# Designing an antibody Fv against a hemerythrin-like domain

The target is a hemerythrin-like domain-containing protein.

Target sequence: MKLTWSKQLSVGNATLDAEHQHIFKLVNEVDGAIKVKQVPRFLDALKRLTDTSRLHFANEAGIARAINYRFDQHNLEHQYILNEMQIIEEELIALQGKWSESVVEHYFQFLSTWAVDHIDQDDMKMKVTLKTFPYDFQPNLIEGF

Starting Fv, numbered sequentially along each chain: VH: EVQLQQSGPELVKPGASVKMSCKASGYVNNYFQIHWVKQKPGQGLEWIGYINIDDGDTKYNEKFKGKATLTSDKSSSTAYMELSSLTSEDSAVYYCARTGFVSYWGQGTLVTVSA VL: DIVMTQSPATLSVTPGDRVSLSCRASQSIRTYLHWYRQKSHESPRLLIKYASLLASGIPSRFSGSGSGSDFTLSINSVEPEDVGVYYCQNSYGLPYTFGSGTKLEIK

Structure prediction before any mutation:
Amino acid sequence: MKLTWSKQLSVGNATLDAEHQHIFKLVNEVDGAIKVKQVPRFLDALKRLTDTSRLHFANEAGIARAINYRFDQHNLEHQYILNEMQIIEEELIALQGKWSESVVEHYFQFLSTWAVDHIDQDDMKMKVTLKTFPYDFQPNLIEGF
Amino acid sequence: EVQLQQSGPELVKPGASVKMSCKASGYVNNYFQIHWVKQKPGQGLEWIGYINIDDGDTKYNEKFKGKATLTSDKSSSTAYMELSSLTSEDSAVYYCARTGFVSYWGQGTLVTVSA
Amino acid sequence: DIVMTQSPATLSVTPGDRVSLSCRASQSIRTYLHWYRQKSHESPRLLIKYASLLASGIPSRFSGSGSGSDFTLSINSVEPEDVGVYYCQNSYGLPYTFGSGTKLEIK
Repeated sequence: MKLTWSKQLSVGNATLDAEHQHIFKLVNEVDGAIKVKQVPRFLDALKRLTDTSRLHFANEAGIARAINYRFDQHNLEHQYILNEMQIIEEELIALQGKWSESVVEHYFQFLSTWAVDHIDQDDMKMKVTLKTFPYDFQPNLIEGF
Repeated sequence: EVQLQQSGPELVKPGASVKMSCKASGYVNNYFQIHWVKQKPGQGLEWIGYINIDDGDTKYNEKFKGKATLTSDKSSSTAYMELSSLTSEDSAVYYCARTGFVSYWGQGTLVTVSA
Repeated sequence: DIVMTQSPATLSVTPGDRVSLSCRASQSIRTYLHWYRQKSHESPRLLIKYASLLASGIPSRFSGSGSGSDFTLSINSVEPEDVGVYYCQNSYGLPYTFGSGTKLEIK
């Protein structure tokens, strides 16, 4: 079973939609590695998911500022998921690929639910405002000020 | 936004079966799970299991295996639960709820088992 | 199964009071703990997800804390609309389990 992004999940911004698609792909890769209990593959996939998520959260914050959207609740959820990814990494390294089927089921449920809820509960709320901007809108970087 | 609409109340006899529905409307993607929860009158909540509407994949609480059967119809975005061999212990409100441990709940289906 | 124990069973308060509701898991569930309020004749409503994250549309007077096996839901100034039964729920292991509830009522 795999996460699949569809146009119904579009938040009305090209960068955010592309990052959501990439996050779904990486969640599927982490799940695949956990299921086959391959520690090096898991570490590689989880690192890429973490790095992509940090970039995504930074881009979300930049876009939210540029459209004057309040983002405070998102920041707490971003901190939670990034910290949890670190804890997942540490726990599964300590288990050295000897984790149970219940651990596999738990982390699949968690990561999948988080990825869908992040779009559906958080980023989708920006869609009403983002529709008044071009789909490819990108905020200018603040230079030297 | 997702809404969950459940079928109406059921009055049934002991030993019979009942099948209830939970229709998801609004946005539904291929990963949404419908969870089912039992609440006897004046009592707490028990998790029954879930079904993924898209592929029919299920998980059950062991307590409800053989009692509850979860099915789905992807084309209508509807999940079903059938309860078999009904007894008075099955008299309850049954809720369906969407993914993420329960952001959206249906209104509940009252099942009354009466001799 | 992970047993969720809530206390007190009933809490009678005056509007404006600060209250705390306790939930204890029979083993560590880390932060995979959620809080719901159920008003009379209504479906449960999610208040707090993952021990401490406020659910969408929930007033900031609600907060959650704890990790491991001991959790607290706090309401910093109770309002009359807060009457209901509060449940905690484990999502760390199958089967998912709920506490027995804490009934909040106004004196």

All structures and binding effects here are computed, not measured.

## Around the helix ends and the light-chain patch

Heavy-chain Val28 grazes target Gln8, light-chain Tyr96 grazes target Gln109, and light-chain Ala55 has no regular partner. Does changing Val28 to Asn, Tyr96 to His and Ala55 to Tyr improve predicted binding, or is it a liability?

It is a large liability, so the starting design remains the baseline. No reliable binding pose emerges, which the faint original contacts do not explain.

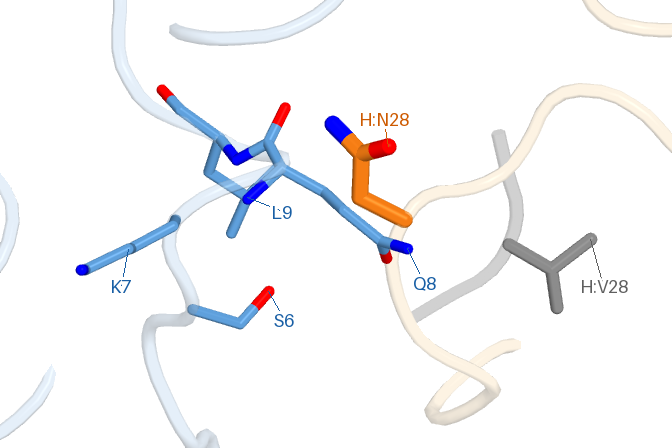
Heavy-chain Val28 to Asn, overlaid on the baseline pose near target Gln8 and Leu9, with the old side chain gray, the new orange and the target blue. Each close-up shows one of several predicted models, with close polar atoms joined by dashes; the discussion ignores those that don't recur across predictions.

Heavy-chain Tyr27 brushes target Gln8 and Asp120. Light-chain Leu53 lies against target Leu76, Glu77 and Tyr80, and neighboring Leu54's backbone hydrogen-bonds to target Gln73. Is combining Tyr27 to Leu, Leu53 to Tyr and Leu54 to Val an upgrade?

No, it is a steep predicted downgrade, without a dependable pose. Tyrosine may fit the leucine's patch poorly, though no substitution is isolated.

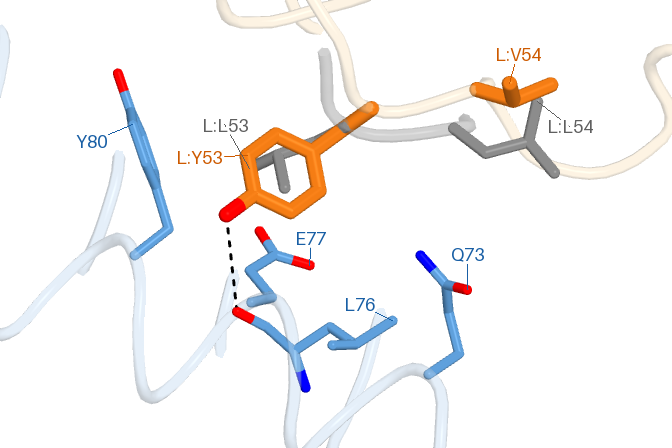
Light-chain Leu53 to Tyr and Leu54 to Val, beside target Gln73, Leu76, Glu77 and Tyr80.

Heavy-chain Asp55 skims target Met1, while light-chain Tyr92 holds target His106 through packing and a backbone hydrogen bond. How would you classify Asp55 to Leu and Tyr92 to Thr, with light-chain Leu53 to Trp at target Tyr80?

As strongly affinity-reducing in the prediction. The Fv cannot be placed confidently, perhaps because tryptophan crowds its patch or threonine covers too little of the histidine.

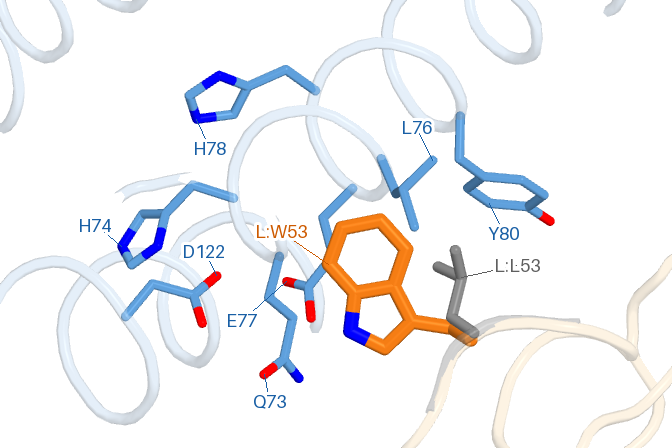
Light-chain Leu53 to Trp, overlaid on the baseline pose near target Leu76, Glu77 and Tyr80.

Light-chain Arg30 forms salt bridges with target Glu84 and Glu91, and light-chain Lys49 with target Glu77. Should you prioritize light-chain Arg30 to Gly, Lys49 to Arg and Leu53 to Val?

No, predicted binding falls sharply, and no convincing pose remains. Glycine removes a charge facing acidic residues and valine shortens a packing side chain; either could contribute.

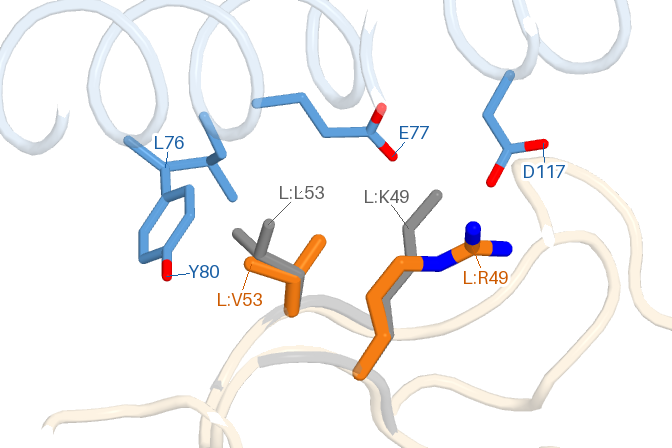
Light-chain Leu53 to Val and Lys49 to Arg, overlaid on the baseline pose near target Glu77 and Tyr80.

## The heavy-chain loops and their surroundings

Heavy-chain Val28 only grazes target Gln8, heavy-chain Val102 lacks a steady partner, and light-chain Leu54 bonds to target Gln73. Does changing Val28 to Ile, Val102 to Arg and Leu54 to Arg help or hurt?

It greatly improves predicted binding, and this mutant becomes the baseline. Ile28 packs against target Gln8 and Leu9, its backbone bonding to Asp120. Arg102 engages target Asp117 and pairs with Asp122, despite nearby Lys125, while Arg54 makes only glancing contacts.

Heavy-chain Phe101 also settles against target Tyr80, Ile81 and Trp114. Added nonpolar packing and a positive charge among the aspartates plausibly outweigh the salt bridges lost to target Asp120 and Glu91.

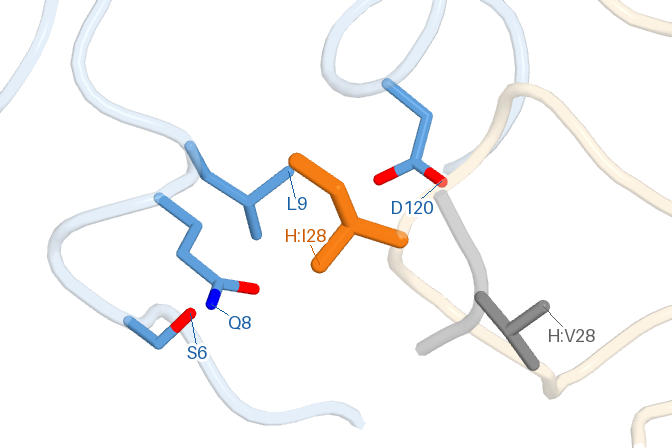
Heavy-chain Val28 to Ile, beside target Gln8, Leu9 and Asp120.

In the heavy chain, Tyr31 now covers target Met1, Leu3 and Ser112, Tyr50 brushes target Gln109, and Asp54 rests on target Met1. Are Tyr31 to Leu, Tyr50 to Arg and Asp54 to Glu an upgrade?

No, they are a predicted sideways move and are not kept. Leu31 finds target Leu3, Phe24 and Val116, Arg50 pairs with target Glu105, and Glu54 loses contact. Gains and losses may cancel.

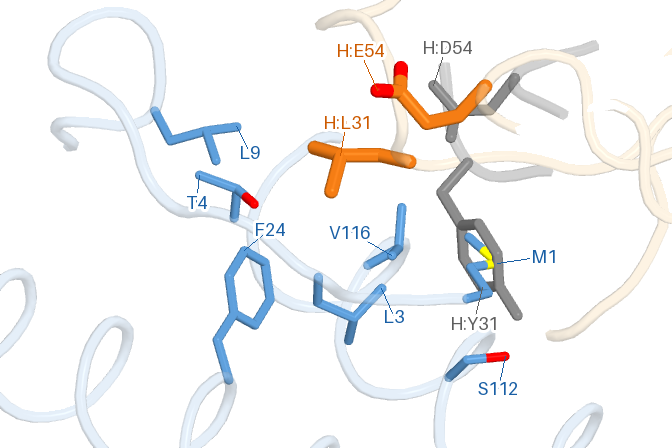
Heavy-chain Tyr31 to Leu and Asp54 to Glu, near target Met1, Leu3, Phe24 and Val116.

Heavy-chain Phe32 to Asn, light-chain Leu33 to Ala and light-chain Pro95 to Thr all replace residues without lasting target contacts. Is this mutant affinity-enhancing, affinity-reducing or neutral?

It is predicted to enhance affinity and becomes the baseline. The new residues also stay off the target, but heavy-chain Tyr27 gains contacts with target Val116, Asp117 and Asp120, while heavy-chain Phe101 leaves target Ile81. The effect may be indirect, through loop shape.

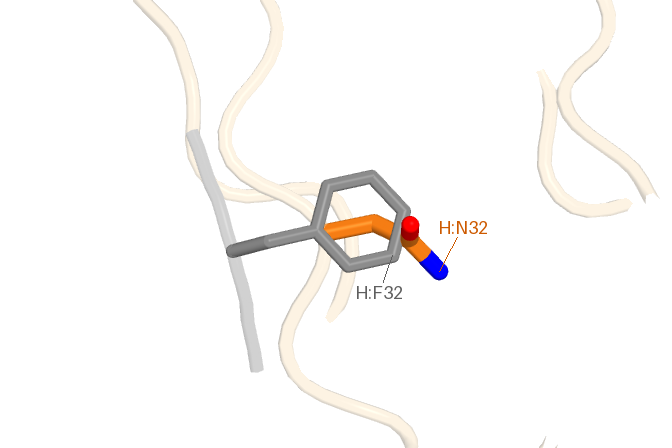
Heavy-chain Phe32 to Asn, with no target residue close enough to draw.

Heavy-chain Tyr27 now spans target Val116, Asp117, Asp120 and Gln121. In the same chain, Tyr50 hydrogen-bonds to target Gln109, and Phe101 nestles among target Tyr80, Phe110 and Trp114. Should you prioritize Tyr27 to Asn, Tyr50 to His and Phe101 to Tyr?

No, predicted binding falls, and the baseline stays. Asn27 merely grazes target Gln8, His50 loses contact, and Tyr101 trades target Tyr80 and Phe110 for Glu77. Heavy-chain Ile28 also loses its hold. Both the looser loop and a hydroxyl in an aromatic cluster could be costly.

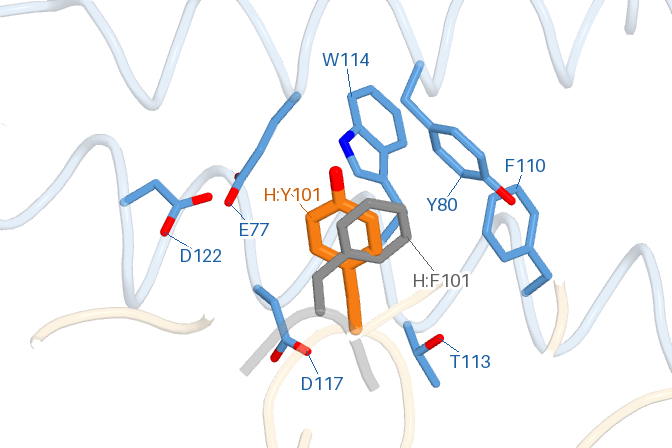
Heavy-chain Phe101 to Tyr, near target Glu77, Tyr80, Phe110 and Trp114.

Heavy-chain Ile28 and Tyr31 pack against target residues including Leu9 and Leu3 respectively, and light-chain Lys49 pairs with target Glu77. Are Ile28 to Val, Tyr31 to Ser and Lys49 to Asp an improvement or a liability?

They are a major predicted liability. The Fv docks differently, with Val28 disengaged, Ser31 skimming target Gln86 and Asp49 against target His106. Charge repulsion and reduced packing probably disfavor the earlier pose.

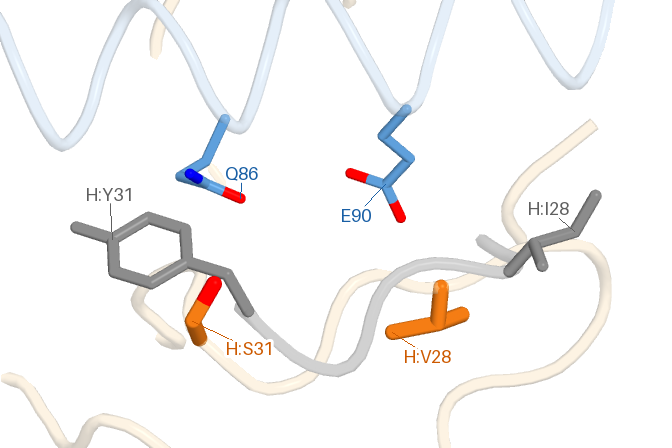
Heavy-chain Tyr31 to Ser and Ile28 to Val, with the baseline overlaid on the mutant's pose near target Gln86 and Glu90.

Heavy-chain Ile28 sits on target Gln8 and Leu9, heavy-chain Asn52 has no steady partner, and light-chain Leu53 covers target Leu76, Glu77 and Tyr80. Are Ile28 to Trp, Asn52 to Val and Leu53 to Tyr an upgrade?

No, modelled binding is far worse. Trp28 touches target Leu9 and Asp120 without the backbone hydrogen bond, Val52 hardly engages, and Tyr53 retains only target Tyr80. Heavy-chain Tyr27 loses most of its contacts too, suggesting that the larger rings disrupt the fit.

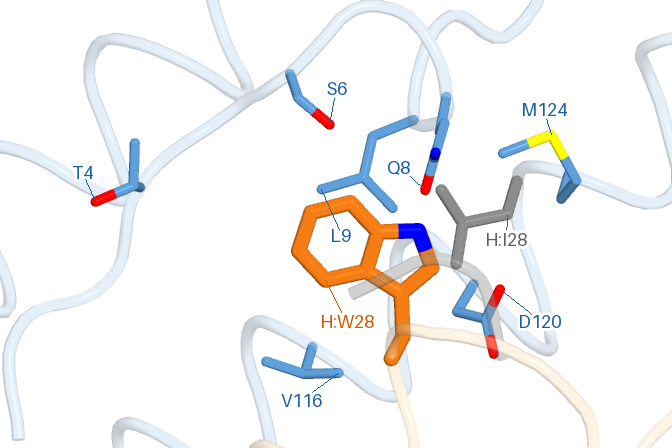
Heavy-chain Ile28 to Trp, near target Gln8, Leu9 and Asp120.

## The aromatic center and its rim

Heavy-chain Phe101 and light-chain Tyr32 and Tyr50 all press against target Phe110, and Tyr32 hydrogen-bonds to target Glu84. How would you classify Phe101 to Lys, Tyr32 to Lys and Tyr50 to Leu?

As sharply reducing predicted affinity. No trustworthy pose is found, probably because lysines and a leucine cannot replace three rings on this aromatic surface.

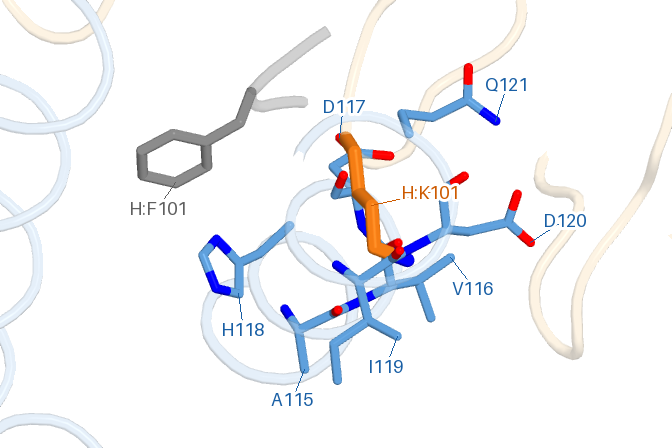
Heavy-chain Phe101 to Lys, overlaid on the baseline pose near target Val116, Asp117 and Asp120.

Heavy-chain Tyr50 bonds to target Gln109, light-chain Tyr50 lies on target Tyr80 and Phe110, and light-chain Leu94 meets target Glu105, His106 and Gln109. Should you prioritize heavy-chain Tyr50 to His with light-chain Tyr50 to Ile and Leu94 to Ala?

No, expected binding drops steeply. His50 scarcely reaches target Gln109, Ala94 loses it, and Ile50 loses target Phe110. Heavy-chain Gln33 also gives up its bond to Gln109. The smaller side chains likely leave gaps.

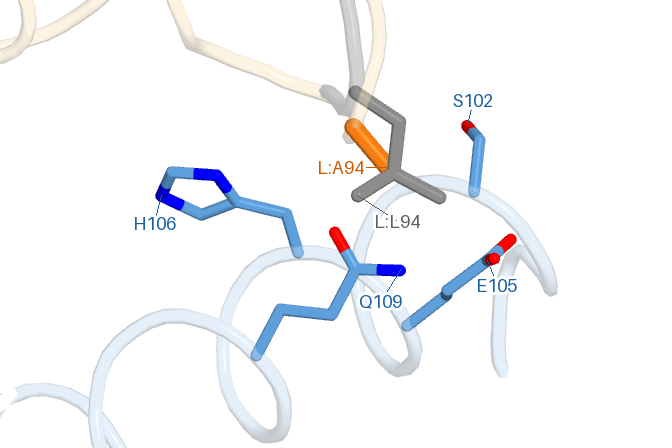
Light-chain Leu94 to Ala, beside target Glu105, His106 and Gln109.

Heavy-chain Tyr31 covers target Met1, Leu3, Thr113 and Val116, while heavy-chain Tyr50 and light-chain Leu94 share target Gln109. Do Tyr31 to Trp, Tyr50 to Asn and Leu94 to Tyr help or hurt?

Neither: predicted binding is about the same, and the baseline stands. Trp31 keeps target Met1 and Val116 while adding Phe108, Gln109 and Ser112. Tyr94 preserves the leucine's contacts and adds a backbone bond to target His106. Asn50 loses contact, so that hydrogen bond seems dispensable or compensated.

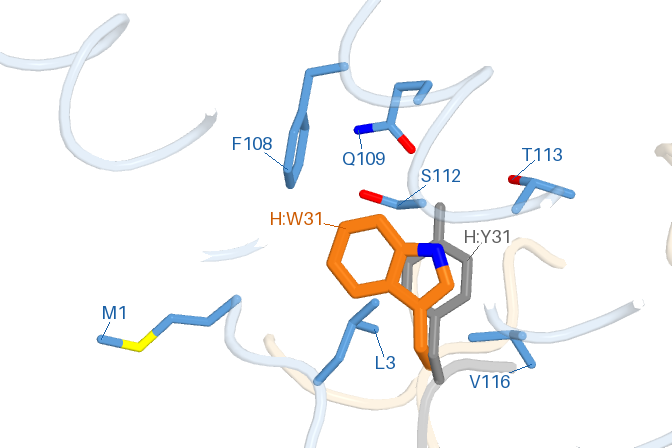
Heavy-chain Tyr31 to Trp, near target Met1, Phe108, Ser112 and Val116.

Heavy-chain Tyr27 and Ile28 both engage target Asp120, and light-chain Ser91 brushes target His106. Are Tyr27 to Arg, Ile28 to Ser and Ser91 to Tyr an upgrade?

No, they are a predicted sideways move and are not carried forward. Arg27 forms a salt bridge with Asp120, Ser28 hydrogen-bonds to it, and Tyr91 stays marginal. Polar contacts may offset the lost packing.

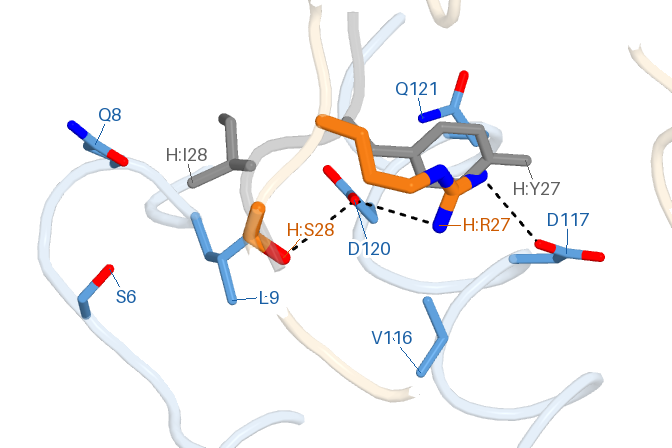
Heavy-chain Tyr27 to Arg and Ile28 to Ser, near target Leu9 and Asp120.

Heavy-chain Asn29 hydrogen-bonds to target Thr4 and Asp120, light-chain Tyr50 covers target Tyr80 and Phe110, and light-chain Gly93's backbone bonds to target His106. How would you classify Asn29 to Asp, Tyr50 to Glu and Gly93 to Glu?

As greatly reducing computed affinity. Asp29 retains only target Val116, and both glutamates make merely glancing contacts. Extra negative charge probably suits this acidic face poorly, especially in place of an aromatic ring.

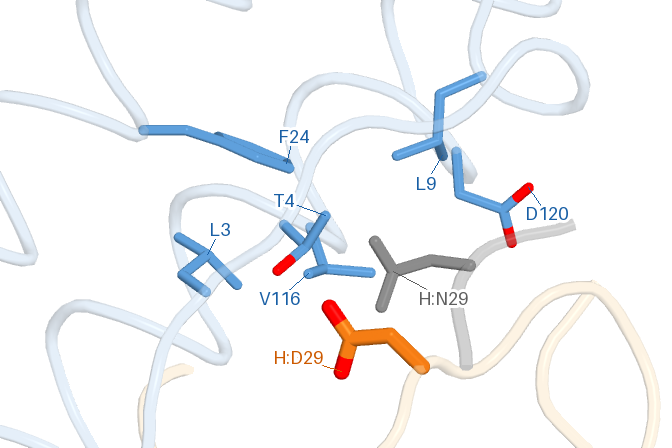
Heavy-chain Asn29 to Asp, near target Thr4, Val116 and Asp120.

## The whole interface

The best design carries heavy-chain Val28 to Ile, Phe32 to Asn and Val102 to Arg, with light-chain Leu33 to Ala, Leu54 to Arg and Pro95 to Thr. Its interface is confidently modelled, and its predicted binding is far better than the starting design's.

Final sequence: VH: EVQLQQSGPELVKPGASVKMSCKASGYINNYNQIHWVKQKPGQGLEWIGYINIDDGDTKYNEKFKGKATLTSDKSSSTAYMELSSLTSEDSAVYYCARTGFRSYWGQGTLVTVSA VL: DIVMTQSPATLSVTPGDRVSLSCRASQSIRTYAHWYRQKSHESPRLLIKYASLRASGIPSRFSGSGSGSDFTLSINSVEPEDVGVYYCQNSYGLTYTFGSGTKLEIK

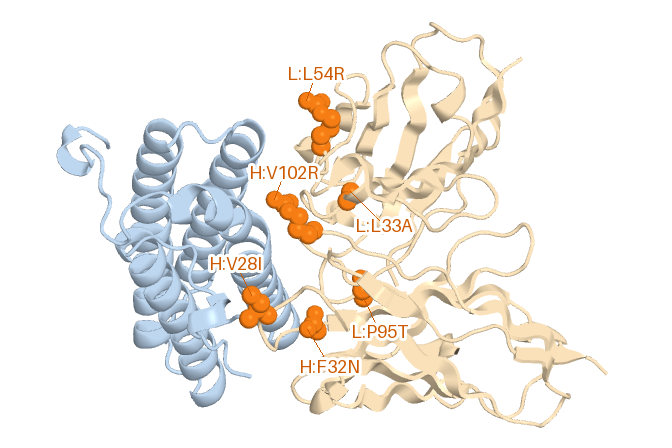
The final complex, with the target pale blue, the binder pale orange and the substituted side chains as orange spheres.

The predictions favor an aromatic center, with heavy-chain Phe101 and light-chain Tyr32 and Tyr50 against the target's Tyr80, Phe110 and Trp114 cluster, and light-chain Leu53 alongside. Around it they favor positive partners for the target's acids: light-chain Arg30 for Glu84, light-chain Lys49 for Glu77, and heavy-chain Arg98 and Arg102 for Asp117 and Asp122.

Heavy-chain positions 27 to 29 do best when they hold target Leu9 and Asp120, through packing or polar bonds. Heavy-chain positions 31 and 50 appear more tolerant, with 31 accepting several large hydrophobic side chains.

The predictions discourage stripping the central rings, replacing light-chain Leu53 or introducing acids at light-chain positions 49 and 50. Because every mutant combines substitutions, each single-position preference remains an inference.